The surface this nanobody covers on its target, a DUF4936 family protein from Betaproteobacteria, is one face of a helix and the strand beside it. Much of it is small or greasy side chains, with a few charged ones among them.

The target sequence: MHPGRRRLFIYYRVDAARAQDALVEVGRMQAALCAHHAGLLAELLRRPGSTDSEVTVMETYMLDAPYGIDERLQAEIEDAAAQALAGWLCGARHVEVFEPCA

The starting nanobody: QVQLQESGGGLVQAGGSLRLSCVASGRTFSGDWTVWFRQAPGKERKFVAAILDSETYYAESVKGRFTISRDNAKNTVHLQMNSLKPEDTAVYYCHSLDLETIRSYWGKGTQVTVSS

The predicted pose of the binder on its target:
Amino acid sequence: MHPGRRRLFIYYRVDAARAQDALVEVGRMQAALCAHHAGLLAELLRRPGSTDSEVTVMETYMLDAPYGIDERLQAEIEDAAAQALAGWLCGARHVEVFEPCA
Amino acid sequence: QVQLQESGGGLVQAGGSLRLSCVASGRTFSGDWTVWFRQAPGKERKFVAAILDSETYYAESVKGRFTISRDNAKNTVHLQMNSLKPEDTAVYYCHSLDLETIRSYWGKGTQVTVSS
Repeated sequence: MHPGRRRLFIYYRVDAARAQDALVEVGRMQAALCAHHAGLLAELLRRPGSTDSEVTVMETYMLDAPYGIDERLQAEIEDAAAQALAGWLCGARHVEVFEPCA
Repeated sequence: QVQLQESGGGLVQAGGSLRLSCVASGRTFSGDWTVWFRQAPGKERKFVAAILDSETYYAESVKGRFTISRDNAKNTVHLQMNSLKPEDTAVYYCHSLDLETIRSYWGKGTQVTVSS
């Protein structure tokens, strides 16, 4: 029996002074992933009220499929992010998996 | 104050063409990631095409048929849709991510209907 529609929520901090450049790379990564994976929806969000020194960013991923984002696609997303964000992060990249209730 | 307005949708026969436009007011598209999505009835939104500066990306299902472009002088992003198929029937949404403020904006969408 498969889990419900698995969704990824991934957050981290980036230096506010470099945030534009970092998010160009994240946007490029997300566009490439969505172009390659039919039905993949990706968004980029920020925590409002960020400090002058750091911006908290969230990547979201959903897939229009019964299982959602399976472990193989999750690993591909994490590998792409490791390449795109090399040297940009302040601290850890937090990966969380959720599914719709019920 | 920032608003995105899509236009250019309509009813067209299979094999035909449409050109969608997304015009921003209240800011410029320059430096934004701009994405076209589409949503068929009862389905999730799906990625169609994206543009940043001169870089473009396309979903496999539209590659070779659709072209995304930006006209900075008119503050407009276009989606040229050729060789349309009934499967392209959807509401098309324009989305823009302002990389300075990390804020996103959505248009209200424009309906595209491709009849066989």

Numbering runs sequentially along each chain and follows no antibody scheme. Every structure and outcome here is computed, and none has been measured. Each design is built on, and compared with, the best so far, which we call the template.

At the start, the binder's CDR1 and CDR2 loops lie against the target helix from V24 to A32, while CDR3 reaches the target's L23, L44 and R46. Framework residues F37 and F47 cover the target's L41, C34 and A35.

What does A59→E do, in a CDR2 position that only grazes the target's A35? The design scores far below the template, and no reliable bound structure emerges. So light a contact explains little, though a large, charged glutamate may not fit where alanine does.

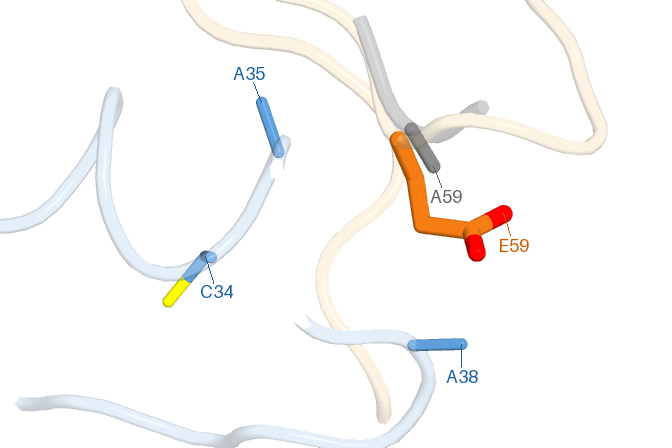
A59→E near the target's C34, A35 and A38, with the old side chain gray, the new one orange and target residues blue. In every panel, a dashed line is a polar contact in that particular model; the discussion ignores those that don't recur across predictions.

How about L52→E, where the CDR2 leucine rests against the target's V24? It is predicted to bind far worse, again without a trustworthy placement. The target's R28 is nearby, but burying a carboxylate against valine probably costs more than that arginine could repay.

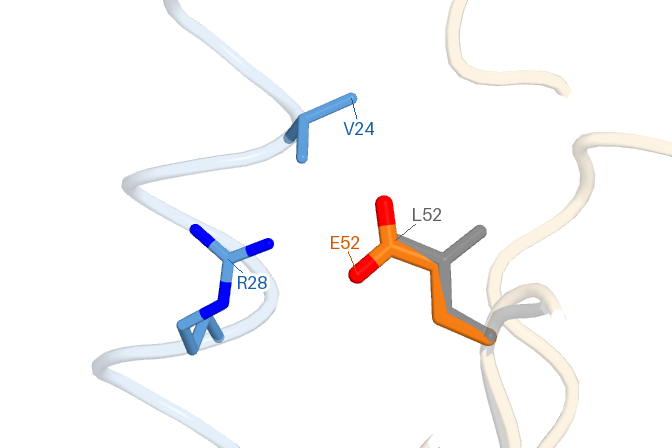
L52→E, overlaid on the earlier pose, with the target's V24 and R28.

The binder's E55 forms a salt bridge with the target's R28, so what follows from E55→P? The design ranks far worse, and its position on the target is uncertain. Proline removes the charge and constrains the CDR2 backbone, and either could be responsible.

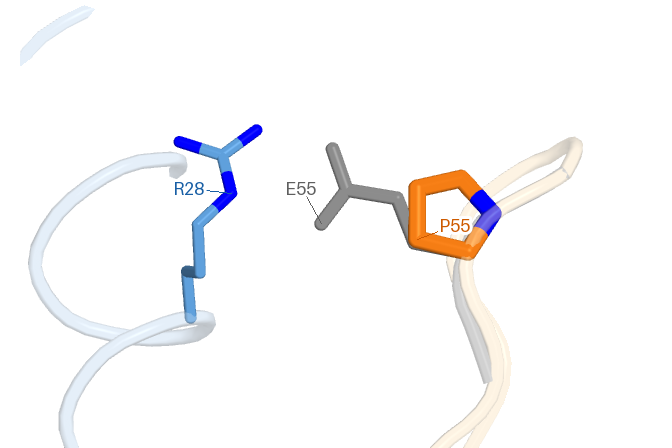
E55→P, overlaid on the earlier pose, with the target's R28.

What of Y57→F, which takes the hydroxyl off a CDR2 ring lying on the target's A31 and A32? This design scores above the template and replaces it. F57 keeps both alanines and also leans on the target's R28. A wholly nonpolar ring plausibly suits the methyl groups and the arginine's hydrocarbon stem.

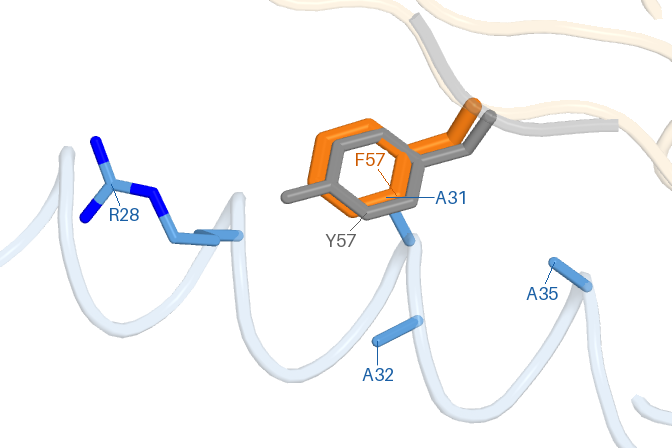
Y57→F with the target's R28, A31, A32 and A35.

In CDR3, the backbone of T101 hydrogen-bonds to the target's R46; how does T101→N fare? It is superior by the score and becomes the template. Yet N101 only brushes R46, and two contacts disappear: the binder's L97 with the target's L44, and its E100 with the target's Q20. The contacts do not account for the gain.

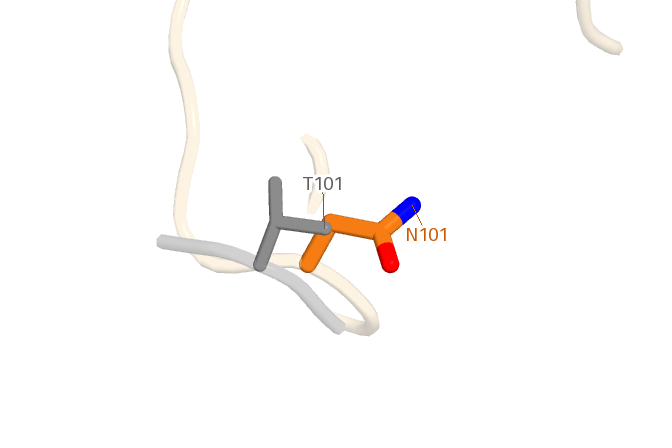
T101→N, with no target residue close enough to draw.

What happens with G31→T/W33→F/S54→G/F57→Y? The binder's G31 and S54 have no steady partners, while F57 covers the target's R28, A31 and A32. W33, in CDR1, lies on the target's G27 and R28 and hydrogen-bonds to the backbone of V24.

The combination is predicted to bind much more weakly. F33 touches G27 and A31 but makes no hydrogen bond, and Y57 lets go of R28. New contacts, including a salt bridge from the binder's D53 to R28, evidently do not compensate. This design alone cannot apportion the blame.

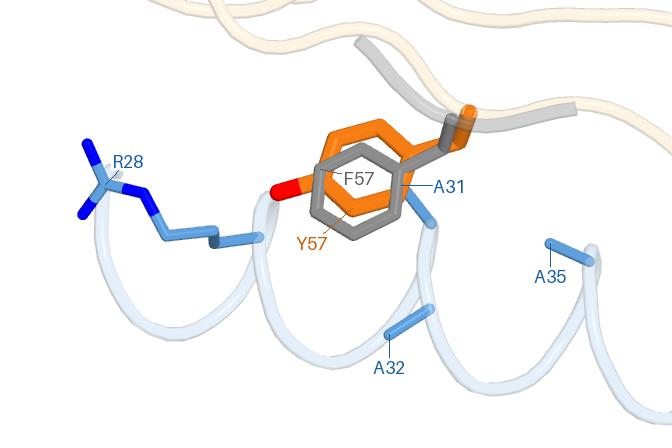
F57→Y with the target's R28, A31, A32 and A35.

And A50→I/F57→Y/Y58→G/R103→P? Besides F57 on its helix patch, these residues sit at the margins, with A50, Y58 and R103 just reaching the target's A31, A35 and R46, respectively. The result is far inferior by the score, with no dependable complex. Crowding at 50, the restored hydroxyl or altered backbone flexibility could each contribute.

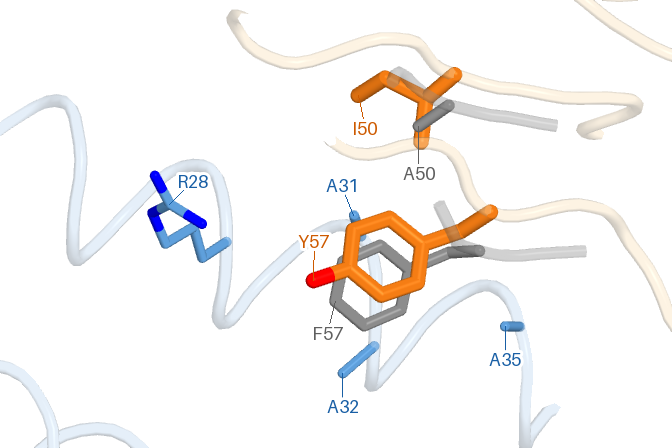
F57→Y and A50→I with the target's R28, A31, A32 and A35.

Does F29→S matter, given that this CDR1 phenylalanine has no lasting contact with the target? The design ranks far worse. S29 makes no steady contact either, but the binder's W33 gains the target's A31 and loses its hydrogen bond to the V24 backbone. F29 probably supports the loop from within, positioning the residues that do touch.

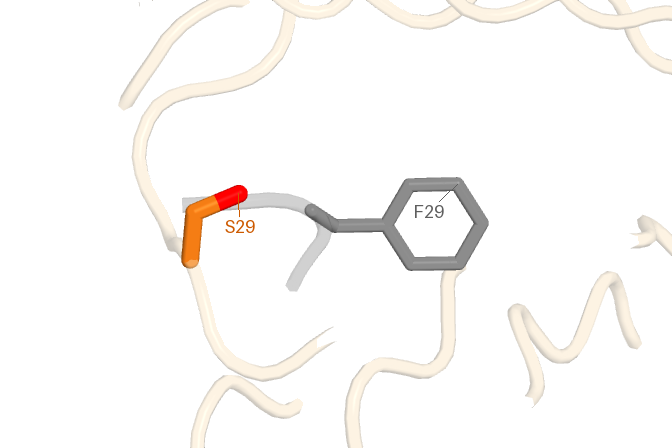
F29→S, with the old binder overlaid on the new pose and no target residue near enough to draw.

What comes of E100→L, where the CDR3 glutamate skims the target's Q20? The design scores about level with the template, which stays. L100 does settle against Q20, but a nonpolar contact with a polar side chain at the rim may be worth little.

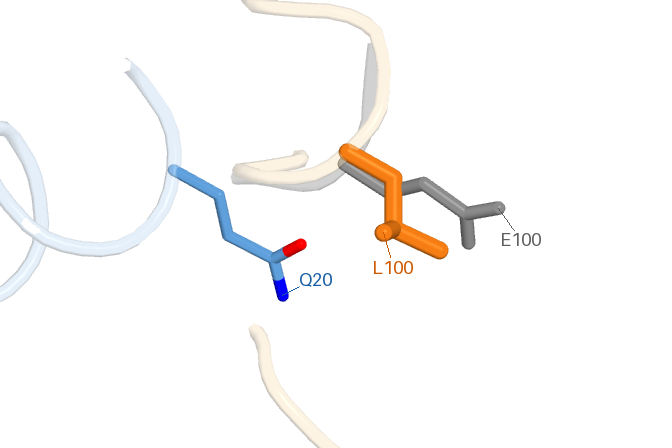
E100→L with the target's Q20.

What does W33→F do alone, replacing the indole that covers the target's G27 and R28 and bonds to the V24 backbone? It is predicted to bind far worse. F33 lies on G27 and A31, having lost R28 and the hydrogen bond. Phenylalanine has no side-chain donor, which is a likely cause, and this change could by itself explain the poor result of the combination that included it.

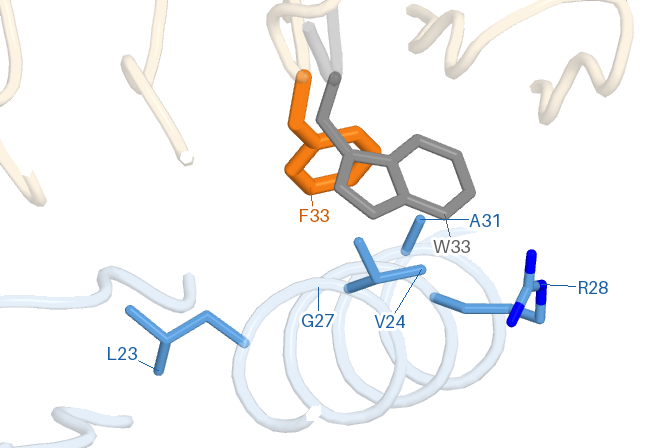
W33→F with the target's L23, V24, G27, R28 and A31.

The CDR3 residue L99 nestles against the target's L23 and V24; what does L99→W bring? The design scores far below the template, and the prediction cannot place it with confidence. The indole is probably too bulky for a space that leucine fills.

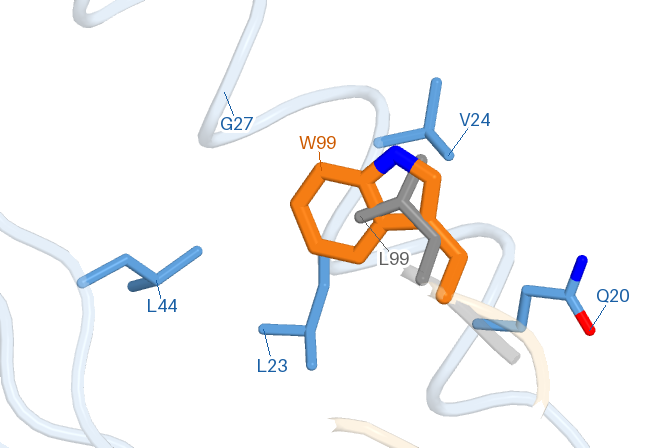
L99→W with the target's Q20, L23, V24, G27 and L44.

How does I102→Q turn out, where isoleucine touches the target's L23, R46 and V55 and its backbone hydrogen-bonds to R46? It is predicted to bind much more weakly, with no convincing docked structure. A polar amide seems a poor match for this largely hydrocarbon niche between helix and strands.

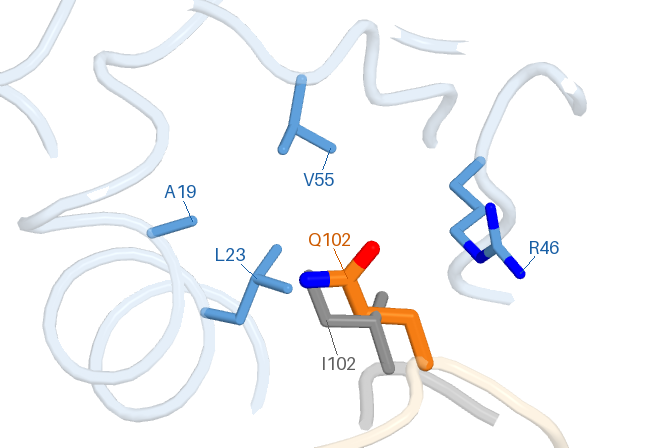
I102→Q with the target's A19, L23, R46 and V55.

What about G31→T/W33→R/S54→G/R103→V? Again the binder's G31 and S54 lack steady contacts, W33 holds the target helix at V24, G27 and R28, and R103 lies just within reach of the target's R46.

This design ranks better and is the new template. R33 lies on the target's G27 and hydrogen-bonds to both its backbone and Q30. T31 grazes the target's Q20, while G54 and V103 have no steady partner. The binder's L52 spreads onto G27 and R28, and its L97 regains L44. Arginine can donate hydrogen bonds, as tryptophan can and phenylalanine cannot, and removing R103 may ease repulsion from R46. No change is isolated, however, so the credit belongs to the set.

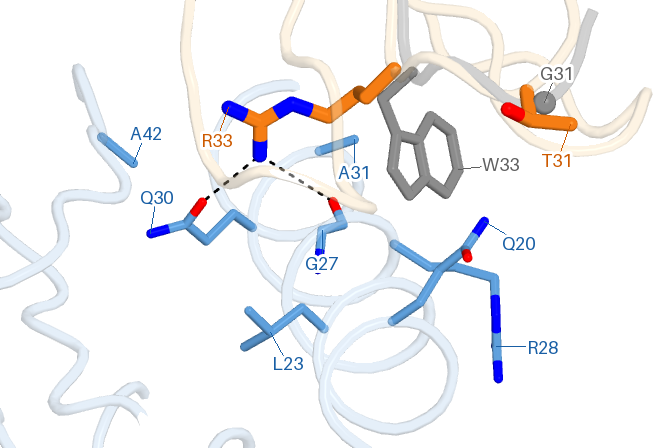
W33→R and G31→T with the target's Q20, L23, G27, R28, Q30, A31 and A42.

Where does Y58→P lead, at a CDR2 position that only brushes the target's A35? It ranks about the same, so the template is kept. P58 brushes A35 too. The binder's E60 gains a backbone-to-backbone hydrogen bond with A35, while its E55 loses packing against R28, and the two effects may cancel.

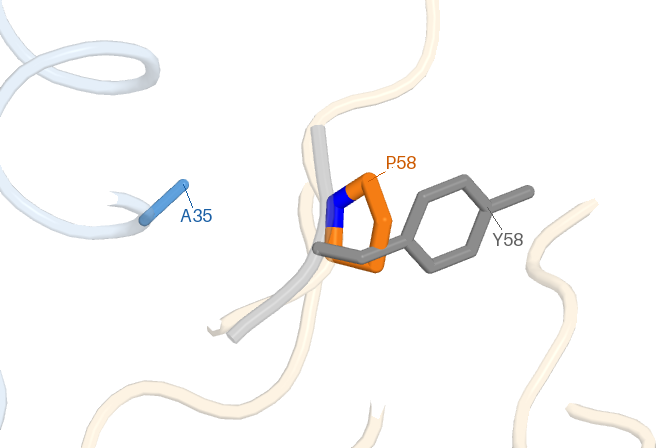
Y58→P with the target's A35.

And I102→V, which shortens the side chain now resting on the target's L23 and R46? Predicted binding is essentially unchanged, and isoleucine stays. V102 leaves L23 and lies along the target strand at L44, L45 and R46. Set beside glutamine, this suggests that a branched, nonpolar side chain matters more than its exact length.

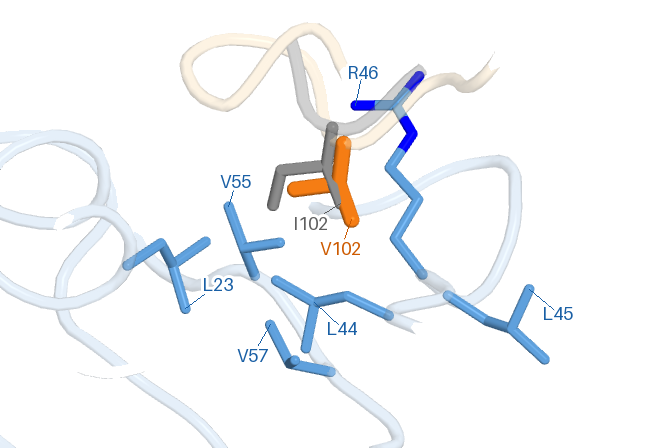
I102→V with the target's L23, L44, L45, R46, V55 and V57.

What is the effect of L52→F, now that leucine covers the target's V24, G27 and R28? The design is far inferior by the score. F52 touches the same residues, but the binder's E55 and F57 both lose their packing on R28. The larger ring may disturb its neighbors, so this position appears sensitive to size as well as charge.

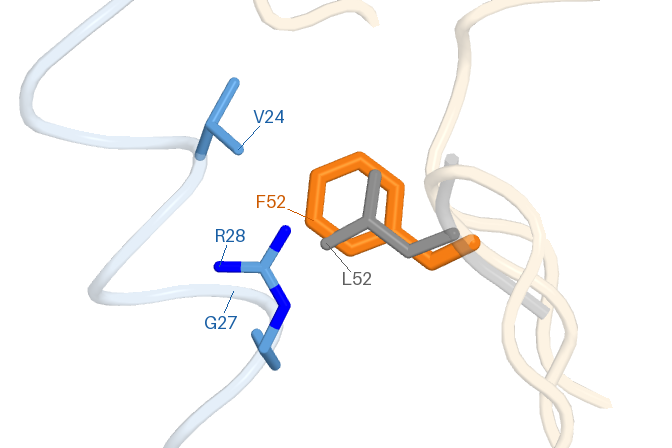
L52→F with the target's V24, G27 and R28.

How does T28→S/F29→S/D53→L/N101→G compare? The binder's T28 and F29 have no steady target contact, D53 grazes the target's V24, and in this template the N101 backbone hydrogen-bonds to R46.

It scores far below the template. L53 sits against V24 and G101 keeps the backbone bond, but the binder's R33 loses its packing on G27, and its E100 comes away from Q20. F29→S, costly on its own earlier, is a reasonable suspect, though the others are not cleared.

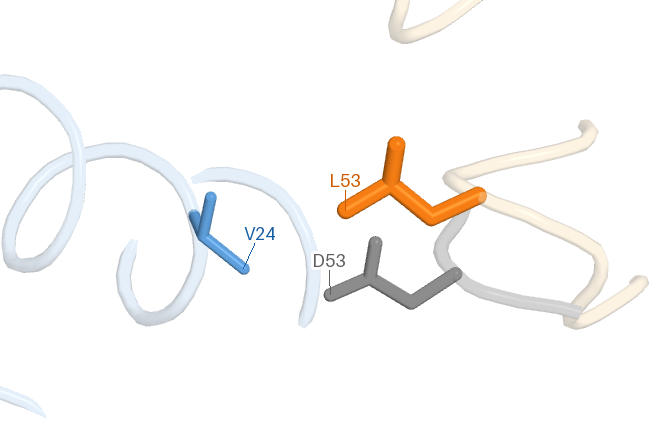
D53→L with the target's V24.

What do we get from L52→D/E55→I/F57→Y/L99→I? L52, E55 and F57 surround the target's R28, with E55 supplying the salt bridge, and L52 and L99 together cover the target's V24. The design is predicted to bind far worse and has no credible bound arrangement. It puts charge on a greasy patch, removes an ion pair, restores the hydroxyl and reshapes a leucine, and these effects cannot be separated.

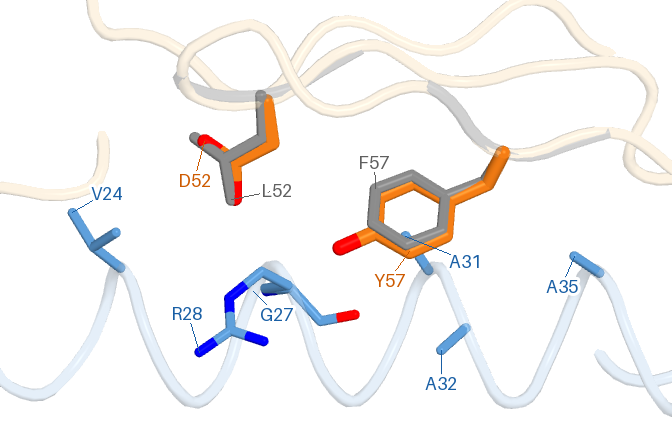
F57→Y and L52→D, overlaid on the earlier pose, with the target's V24, G27, R28, A31, A32 and A35.

The best design overall therefore carries G31→T/W33→R/S54→G/Y57→F/T101→N/R103→V. It ranks far better than the starting nanobody, and its interface is predicted with confidence.

Its sequence: QVQLQESGGGLVQAGGSLRLSCVASGRTFSTDRTVWFRQAPGKERKFVAAILDGETFYAESVKGRFTISRDNAKNTVHLQMNSLKPEDTAVYYCHSLDLENIVSYWGKGTQVTVSS

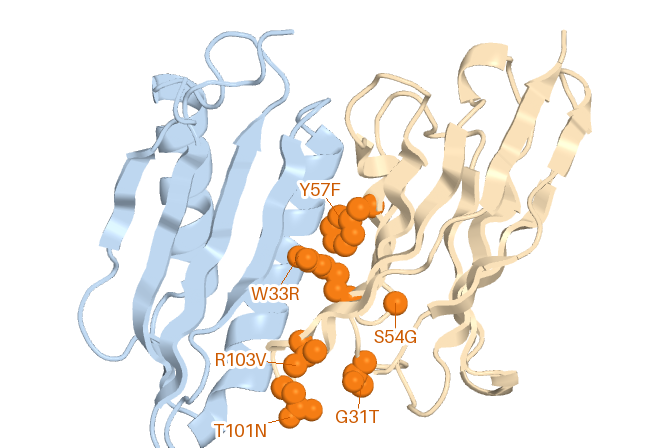
The whole final complex, with the target pale blue, the binder pale orange and the side chains that differ from the start as orange spheres.

What, then, does this target want? The predictions favor close-fitting nonpolar side chains along its helix: leucines at binder positions 52 and 99 over the target's V24 and L23, phenylalanine at 57 over A31 and A32, and isoleucine or valine at 102 beside the strand. They favor a hydrogen-bond donor at 33 that reaches the helix backbone, and glutamate at 55 paired with the target's R28. Asparagine is preferred to threonine at 101, for unclear reasons. The binder's F37, F47 and L97 cover further greasy surface, though they were never varied.

The predictions disfavor larger aromatic rings at 52 and 99, glutamate at 52 or 59, glutamine at 102, phenylalanine at 33 and proline at 55. Positions 58 and 100 look more forgiving, while the binder's F29 appears worth keeping even though it has no steady contact with the target.